# Mutating a minibinder against a DUF5655 domain

Target, a DUF5655 domain-containing protein from unclassified Deltaproteobacteria: MAKAQLIYYFKDYLNDEHYVLEQKIYKVEDLDKFPDGIKYSLILFDRKSKNKVLMDNHHPKSHHVHVGDKEFEYHFTNEPKLMQDFKKFVYQYMGVKL

Starting binder, 84 residues: NARRRALLRRAARNFRSYSDELGGRGPPSREDLRRFLEAMAAFFSDDRAERRELYRELARSDDADVRAVARELLRVMDAEDAAQ

A model of the two together, with the target as the first chain:
């Protein structure tokens, strides 16, 4: 059983609850499943259009970016870069300035 | 700006409260707090100058661990600037 410890959590509702922002980062000990020692989920969800930007690294797919129905591999470096990249994807694909 | 600083303070409060609620594993380590503050500052800032201002605000926190880590992060930024 993999142990995970939450080290970052933030949730907010933007533009009169039009968008839901949720961010979670866990420290994990199972380096076979999570070689970077980290598990995360970062999402901006548009409640009207049902569109989203989601970045996560769940096992077994590893690091990905989901934009609507599309999915791309993501090269992970560190948490600060992850946050900066999330803001860029959100702006690029949803037009929202975080 | 005032909105981002308010969100920063709320996120910092949520971290400590949430860590306490997650089963009493004790206070977060200094390393965990540093990772949290770096990620949070990266999210809430648009550039290096704003990130520095966020760390300065955190260095005035009521929480001694937050103050100490924020001051360390500022020292790292200063060292990086001096190397350029």
């Amino acid at each position: 059983m993999a142990k995970a410890q939450l080290i970052y959590y933030f949730k907010d509702y933007l533009n009169d609850e039009h968008y839901v922002l949720e961010q979670k980062i866990y420290k994990v000990e199972d380096l076979d499943k999570f070689p970077d020692g980290i598990k995360y989920s970062l999402i901006l969800f548009d409640r009207k259009s049902k569109n989203k930007v989601l970045m996560d690294n769940h096992h077994p797919k590893s690091h990905h970016v989901h934009v609507g129905d599309k999915e791309f591999e993501y090269h992970f470096t560190n948490e600060p870069k992850l946050m900066q990249d999330f803001k860029k994807f959100v702006y690029q694909y949803m037009g929202v300035k975080l | 700006n005032a909105r981002r600083r308010a969100l920063l303070r709320r996120a910092a409060r949520n971290f400590r409260s949430y860590s306490d609620e997650l089963g009493g594993r004790g206070p977060p380590s200094r390393e965990d707090l540093r990772r949290f503050l770096e990620a949070m500052a990266a999210f809430f800032s648009d550039d290096r100058a704003e990130r520095r201002e966020l760390y300065r605000e955190l260095a005035r926190s009521d929480d001694a661990d937050v103050r100490a880590v924020a001051r360390e992060l500022l020292r790292v930024m200063d060292a990086e600037d001096a190397a350029q």

The site spanned the target's strands, notably L6 to D12 and L21 to K27, and a helix bearing E79, P80, M83 and K87. The binder's helix 1 lay along the strands, while its helix 2 reached from the strands to the target's helix.

All structures and binding effects here were computed, not observed. Each round mutated the template, the best binder so far, and mutations were carried forward only when a variant became the new template.

## Helix 2 and the strand edge

In the L22V, E38S, A39H variant of round 1, the bond with the target was predicted to be weaker than in the template. H39 kept alanine's contacts with the target's Y8 and M83, reached I25 and hydrogen-bonded to E79. However, V22 only grazed the target's L6, S38 lost a faint touch on P80, and the binder's F15, Y18 and D32 lost strand contacts. Those losses may have outweighed the new bond.

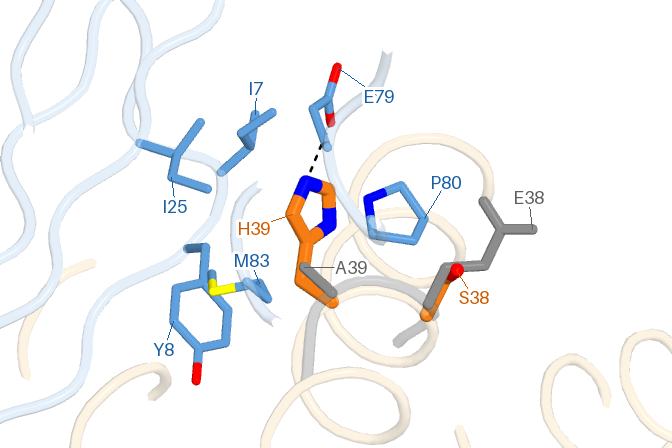
A39H and E38S near the target's Y8, E79, P80 and M83, with old side chains gray, new ones orange and target residues blue. Here and below, any dashes link polar atoms that lie close in one sampled model; only those that persist from model to model count as bonds in the text.

Carrying R3Q, A39E and M40Q, the round 2 binder was expected to attach far less firmly. It could not be placed reliably. A39 and M40 had rested against the target's Y8, and a glutamate at 39 would plausibly bury a charge near the target's acidic E79.

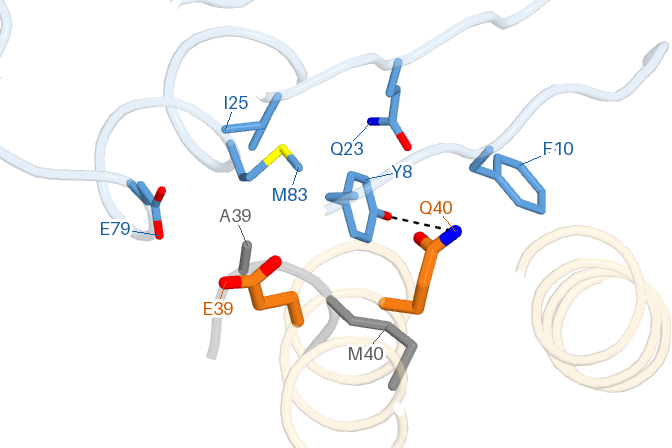
A39E and M40Q with the target's Y8, E79 and M83.

Round 3, with Y18W, D32Y and F36W, had far lower predicted affinity than the template. No dependable binding mode emerged. All three side chains grew where the originals already met the target's L6 to Y9, suggesting crowding, and Y32 could not keep aspartate's salt bridge to the target's K27.

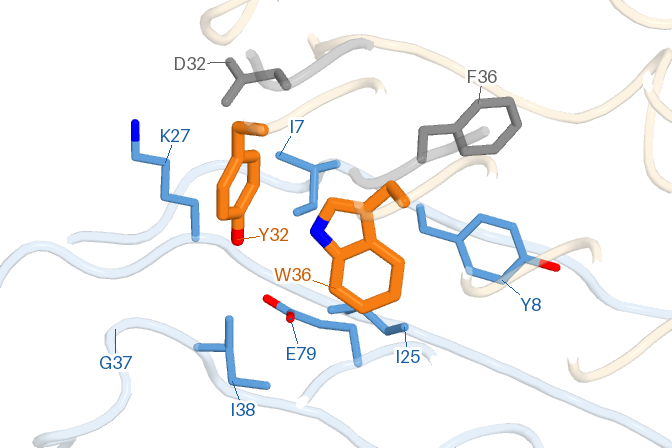
F36W and D32Y with the target's I7, Y8 and K27.

In round 4's A11S, F15M, L22W, F36I variant, the modelled bond was about as strong as the template's, and the template stayed. M15 and W22 still covered the target's I7 and L6, while I36 held I7 and Y8 and added I25. S11 only brushed the strand, and some neighboring contacts lapsed. These hydrophobic exchanges seemed tolerable together.

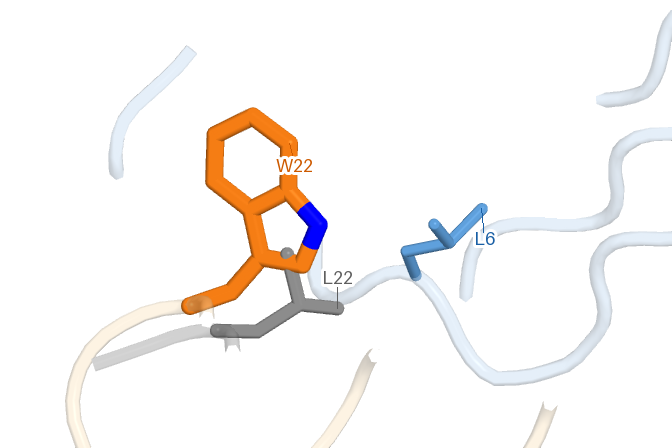
L22W beside the target's L6.

## The pocket between sheet and helix

With R4I, F36L, A42E and F43E in round 5, the binder was predicted to hold far less firmly. Its position became uncertain. The binder's F43 had filled a pocket lined by the target's L21, Q23, M83, F86, K87 and L98, and A42 had lain against P80. Charges probably suited these largely nonpolar surfaces poorly, whatever was gained by removing R4 from near the target's K87 and K97.

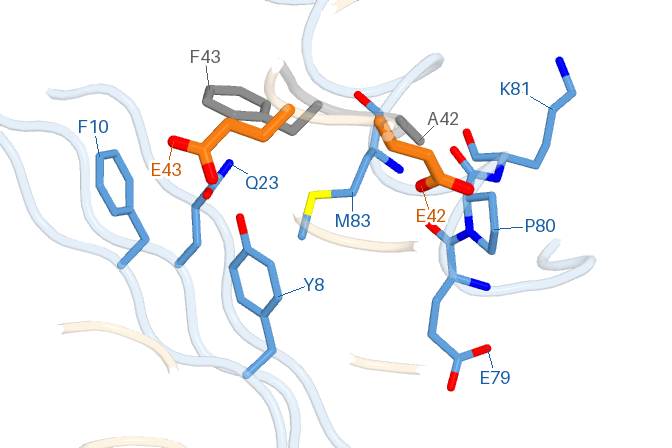
F43E and A42E, overlaid on the earlier pose, with the target's F10, Q23, P80 and M83.

For A39L, A42S and F43I in round 6, computed affinity was far lower. Again no trustworthy complex formed. Isoleucine kept position 43 hydrophobic but lacked the ring's reach, while leucine added bulk where A39 had met the target's Y8 and M83. Either could have spoiled the fit.

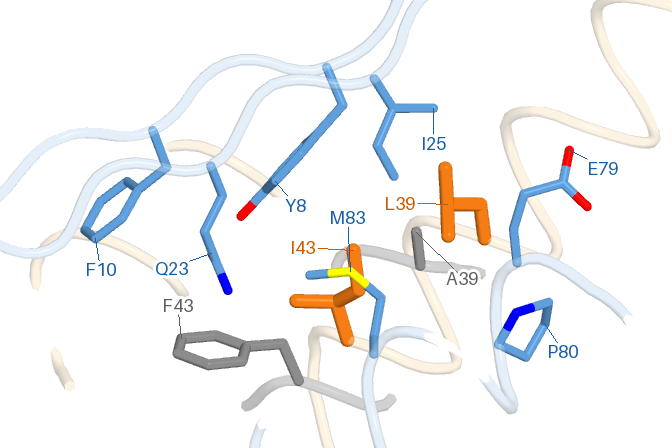
F43I and A39L with the target's Y8, Q23 and M83.

## The margins of the interface

In the A2N, A11M, E80D variant of round 7, the predicted bond was far stronger, and this became the template. None of the new side chains held a steady target contact, and position 11 gave up the target's F10. Nearby, the binder's R13 gained a salt bridge to the target's D12, and its N14 touched and hydrogen-bonded to Y8, although F15, Y18 and F43 each lost some contact. Helix 1 may have settled differently, but no single mutation could be credited.

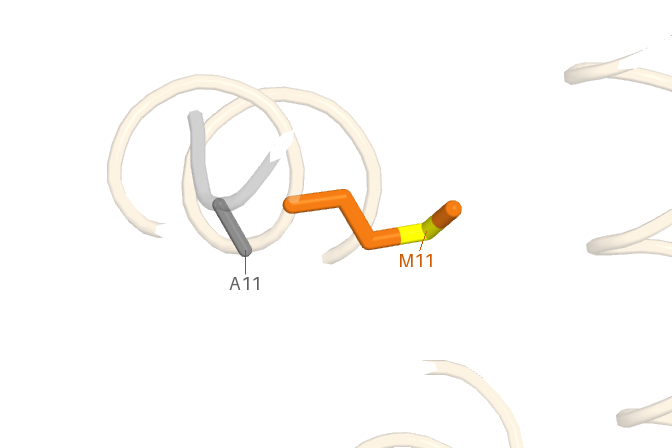
A11M, with the old binder overlaid on the new pose and no target residue near enough to draw.

Carrying R30P, D32N, M40Q and E72A, the round 8 binder was expected to attach more firmly, and all four entered the template. N32 stayed on the target's I7 and traded the K27 salt bridge for a hydrogen bond to Q5. Q40 lay against the target's Y8, which methionine had by then only skimmed; P30 and A72 made no lasting contact. The binder's E21 also gained a hydrogen bond to Y26, while Y18 and S45 lost contacts. The cause was not isolated, but M40Q alone now seemed an unlikely explanation for round 2.

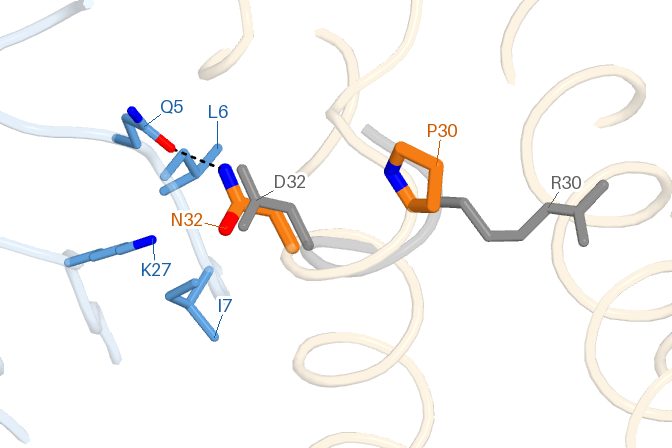
D32N and R30P with the target's Q5, I7 and K27.

## The aromatic side chains and their neighbors

Round 9 combined E21D, E31R, F43H and F44W, and predicted affinity fell far below the template's. The variant had no well-defined placement. Histidine made the pocket residue more polar, and tryptophan enlarged the ring that had met the target's F10. R31 reversed a charge paired with the target's K27, and the shorter D21 may not have reached Y26.

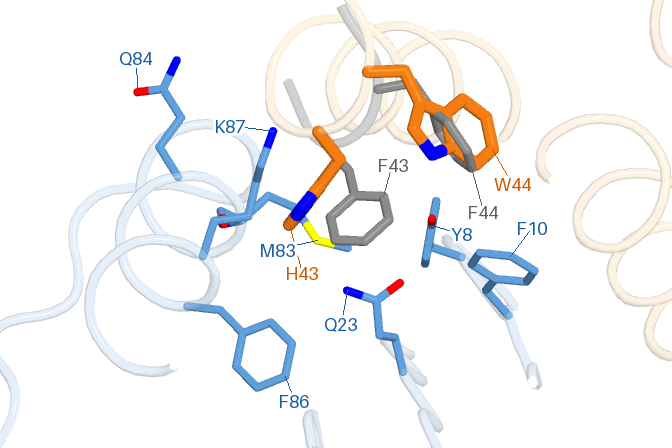
F43H and F44W, overlaid on the earlier pose, with the target's F10, M83 and K87.

In round 10's R10K, L22Y, F36I, F43L variant, the computed bond was far weaker. Its docking was unresolved. F36I had been tolerated in round 4, on an earlier template, and lysine kept the charge facing the target's D12. Suspicion therefore fell on the lost pocket ring, though Y22 beside the target's L6 was not excluded.

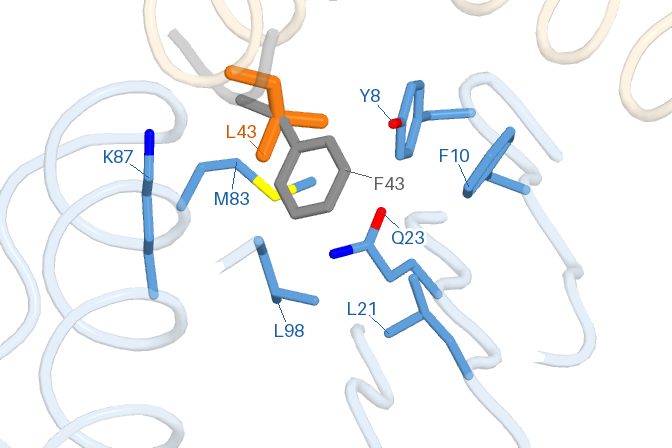
F43L with the target's L21, M83, K87 and L98.

Given E31L, F36L, E38I and F44Y in round 11, the binder was predicted to attach far less firmly. It shifted on the target: L36 met the target's F10 instead of I7 and Y8, and Y44 hydrogen-bonded to D12. L31 lost the salt bridge to K27, I38 had no steady partner, and the binder's R13, S17 and Y18 lost their holds. The new contacts apparently did not replace the old arrangement.

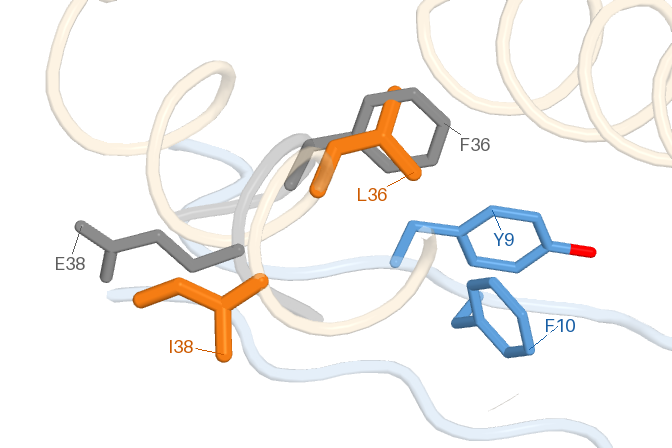
F36L and E38I near the target's Y9 and F10, with the old binder overlaid on the new pose.

Modelled affinity for round 12's S17P, Q40K and F43L was far lower. No reliable pose remained. Besides removing the pocket ring and bringing a charge toward the target's Y8, the variant put proline into helix 1. That could have bent the helix, and it removed the serine that bonded to the target's K11 backbone.

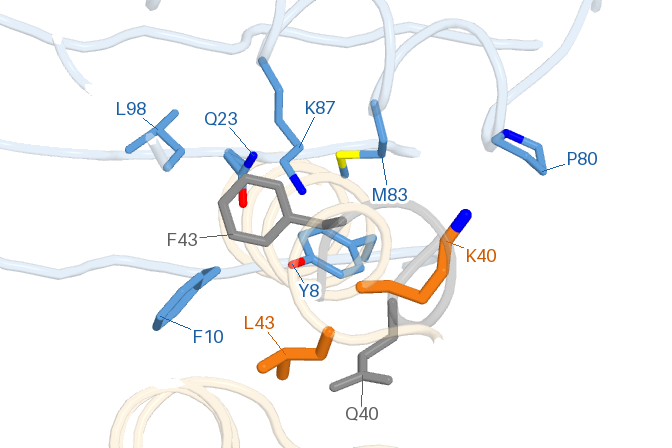
F43L and Q40K, overlaid on the earlier pose, with the target's Y8, F10 and M83.

In the Y18A, R35K, F43A variant of round 13, the bond was predicted to be far weaker. The complex was too uncertain to read. The alanines probably left gaps over the target's L6 and in the pocket, although lysine retained the charge that R35 had offered the target's E79.

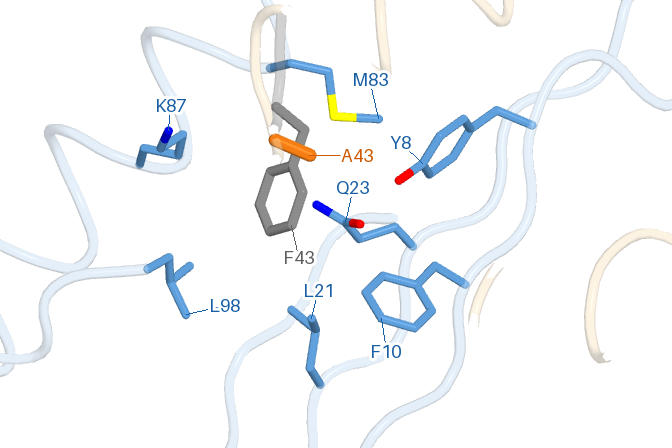
F43A, overlaid on the earlier pose, with the target's L21, Q23, M83 and L98.

## Along the strands

Carrying R13H, N32W, F36L and A39L, the round 14 binder was expected to hold far less firmly. H13 exchanged the salt bridge with the target's D12 for a hydrogen bond, L36 lost I7, and the binder's Q40 left Y8. W32 spread over the target's Q5, I7 and K27, while L39 gave up M83 for I25, E79 and P80. Broader contact from these larger side chains did not translate into a better prediction.

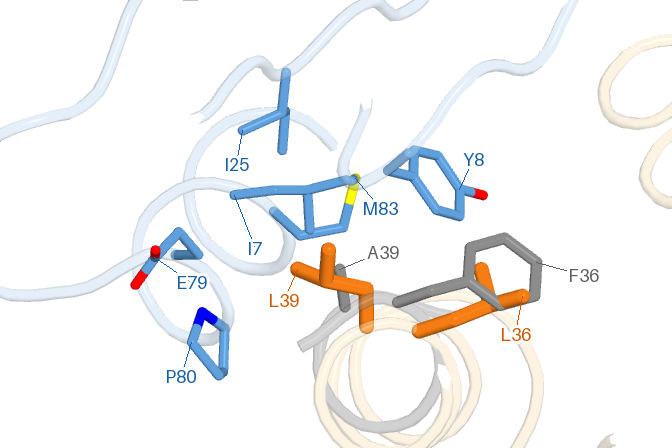
A39L and F36L with the target's I7, Y8, I25 and E79.

Round 15, with A6S, E21R, G23R and N32D, gave similar predicted affinity and left the template unchanged. S6 and R23 had no steady partners. R21 still lay over the target's L6 and Y9, but lost the Y26 hydrogen bond and approached the like-charged K24. D32 swapped the bond to Q5 back for the K27 salt bridge, which may have compensated.

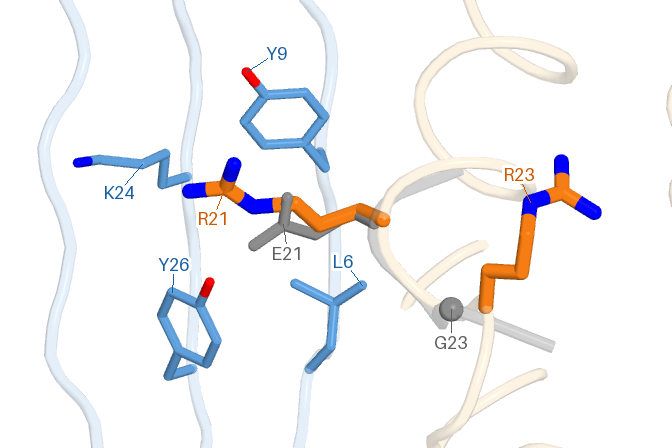
E21R and G23R with the target's L6, Y9, K24 and Y26.

In round 16's R10S, F36V, F43W variant, the modelled bond was far weaker. W43 occupied the pocket and kept the backbone hydrogen bond to the target's K87, touching F86 rather than F10. S10 lost the salt bridge to the target's D12, and V36 lost Y8. Those losses could have explained the drop as readily as the larger ring.

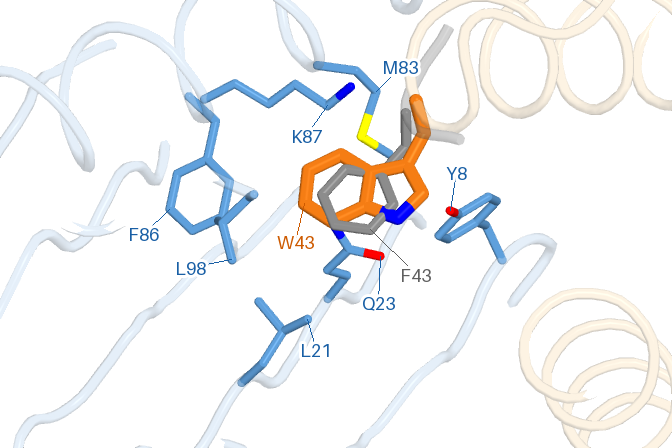
F43W with the target's L21, M83, F86, K87 and L98.

With S17N, Y18N and F44I in round 17, the binder was predicted to attach far less firmly. N17 lost serine's hold on the target's Y9 and K11, N18 left L6 for Y8 and Y9, and I44 left F10. N18 bonded to the target's Y9 backbone, but the binder's N14 lost its own bond there, and E21 lost Y26. A new salt bridge from the binder's D46 to K87 apparently did not make up for this.

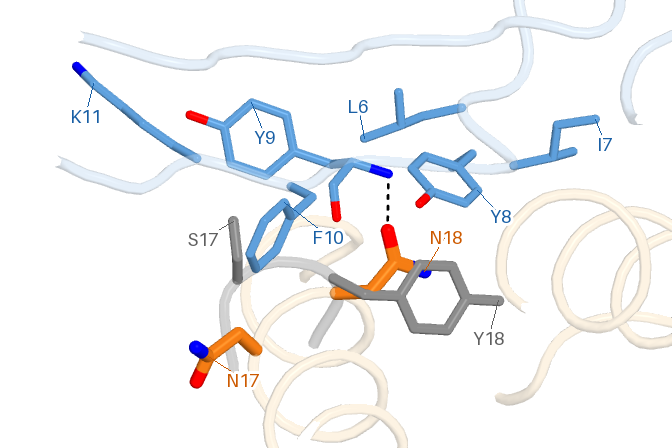
Y18N and S17N along the target's L6 to K11.

For R10K, S17D and F36Y in round 18, computed affinity was lower. K10 preserved the salt bridge to the target's D12, and Y36 still covered I7 and Y8. D17 stayed against the target's Y9 but lost the K11 backbone bond, the clearest visible cost, though the added hydroxyl at 36 may also have mattered.

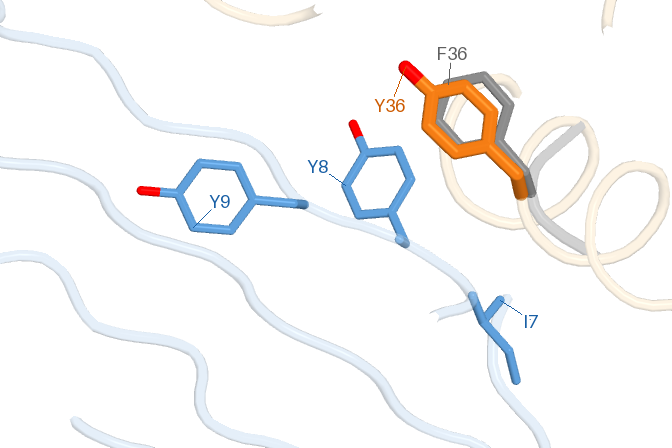
F36Y with the target's I7, Y8 and Y9.

In the N14I, F36E, F44Y variant of round 19, the predicted bond was far weaker. The binder found no credible position. Isoleucine's side chain could not replace asparagine's bond to the target's Y9 backbone, and glutamate would have put a charge against the hydrophobic surface of I7 and Y8.

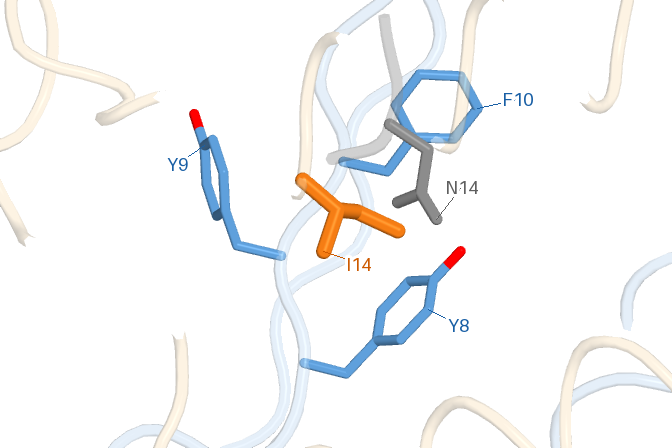
N14I, overlaid on the earlier pose, with the target's Y8, Y9 and F10.

## The interface as a whole

The best design came from round 8 and carried A2N, A11M, R30P, D32N, M40Q, E72A and E80D. It was predicted to bind far better than the start, with a confidently modelled interface.

Final binder: NNRRRALLRRMARNFRSYSDELGGRGPPSPENLRRFLEAQAAFFSDDRAERRELYRELARSDDADVRAVARALLRVMDADDAAQ

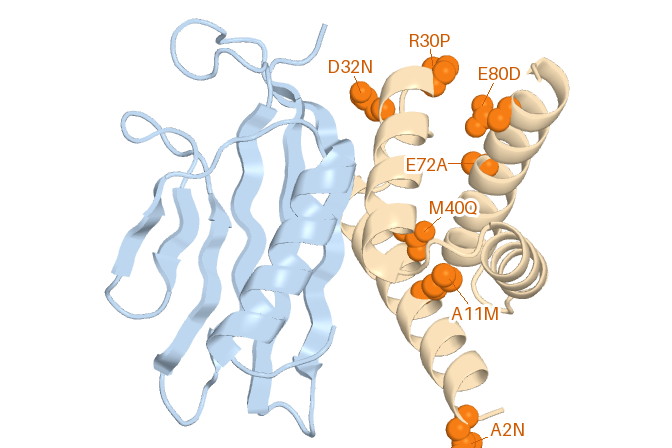
The final complex, with the target pale blue, the binder pale orange and side chains changed from the start as orange spheres.

Because mutations always came in groups, the preferences were inferences. The predictions favored phenylalanine at binder position 43, in the pocket around the target's L21, M83 and L98; every variant replacing it fared far worse. They also favored F44 against the target's F10, small residues at 39 and 42 against M83 and P80, and a hydrophobic residue at 36 over I7 and Y8, with isoleucine tolerated once.

Along the strands, they favored the binder's Y18 and a large hydrophobic residue at 22 over the target's L6, with N14 and S17 bonding to the backbone of Y9 and K11. The binder's R10 and R13 suited the target's D12, E31 suited K27, and R35 suited E79. Position 32 accepted asparagine or aspartate, and Q40 fitted beside the target's Y8.

The changes to avoid, by these predictions, were acidic side chains at binder positions 36, 39, 42 or 43, extra bulk at 32 or 39, and replacements that broke helix 1's hydrogen bonds to the target's backbone.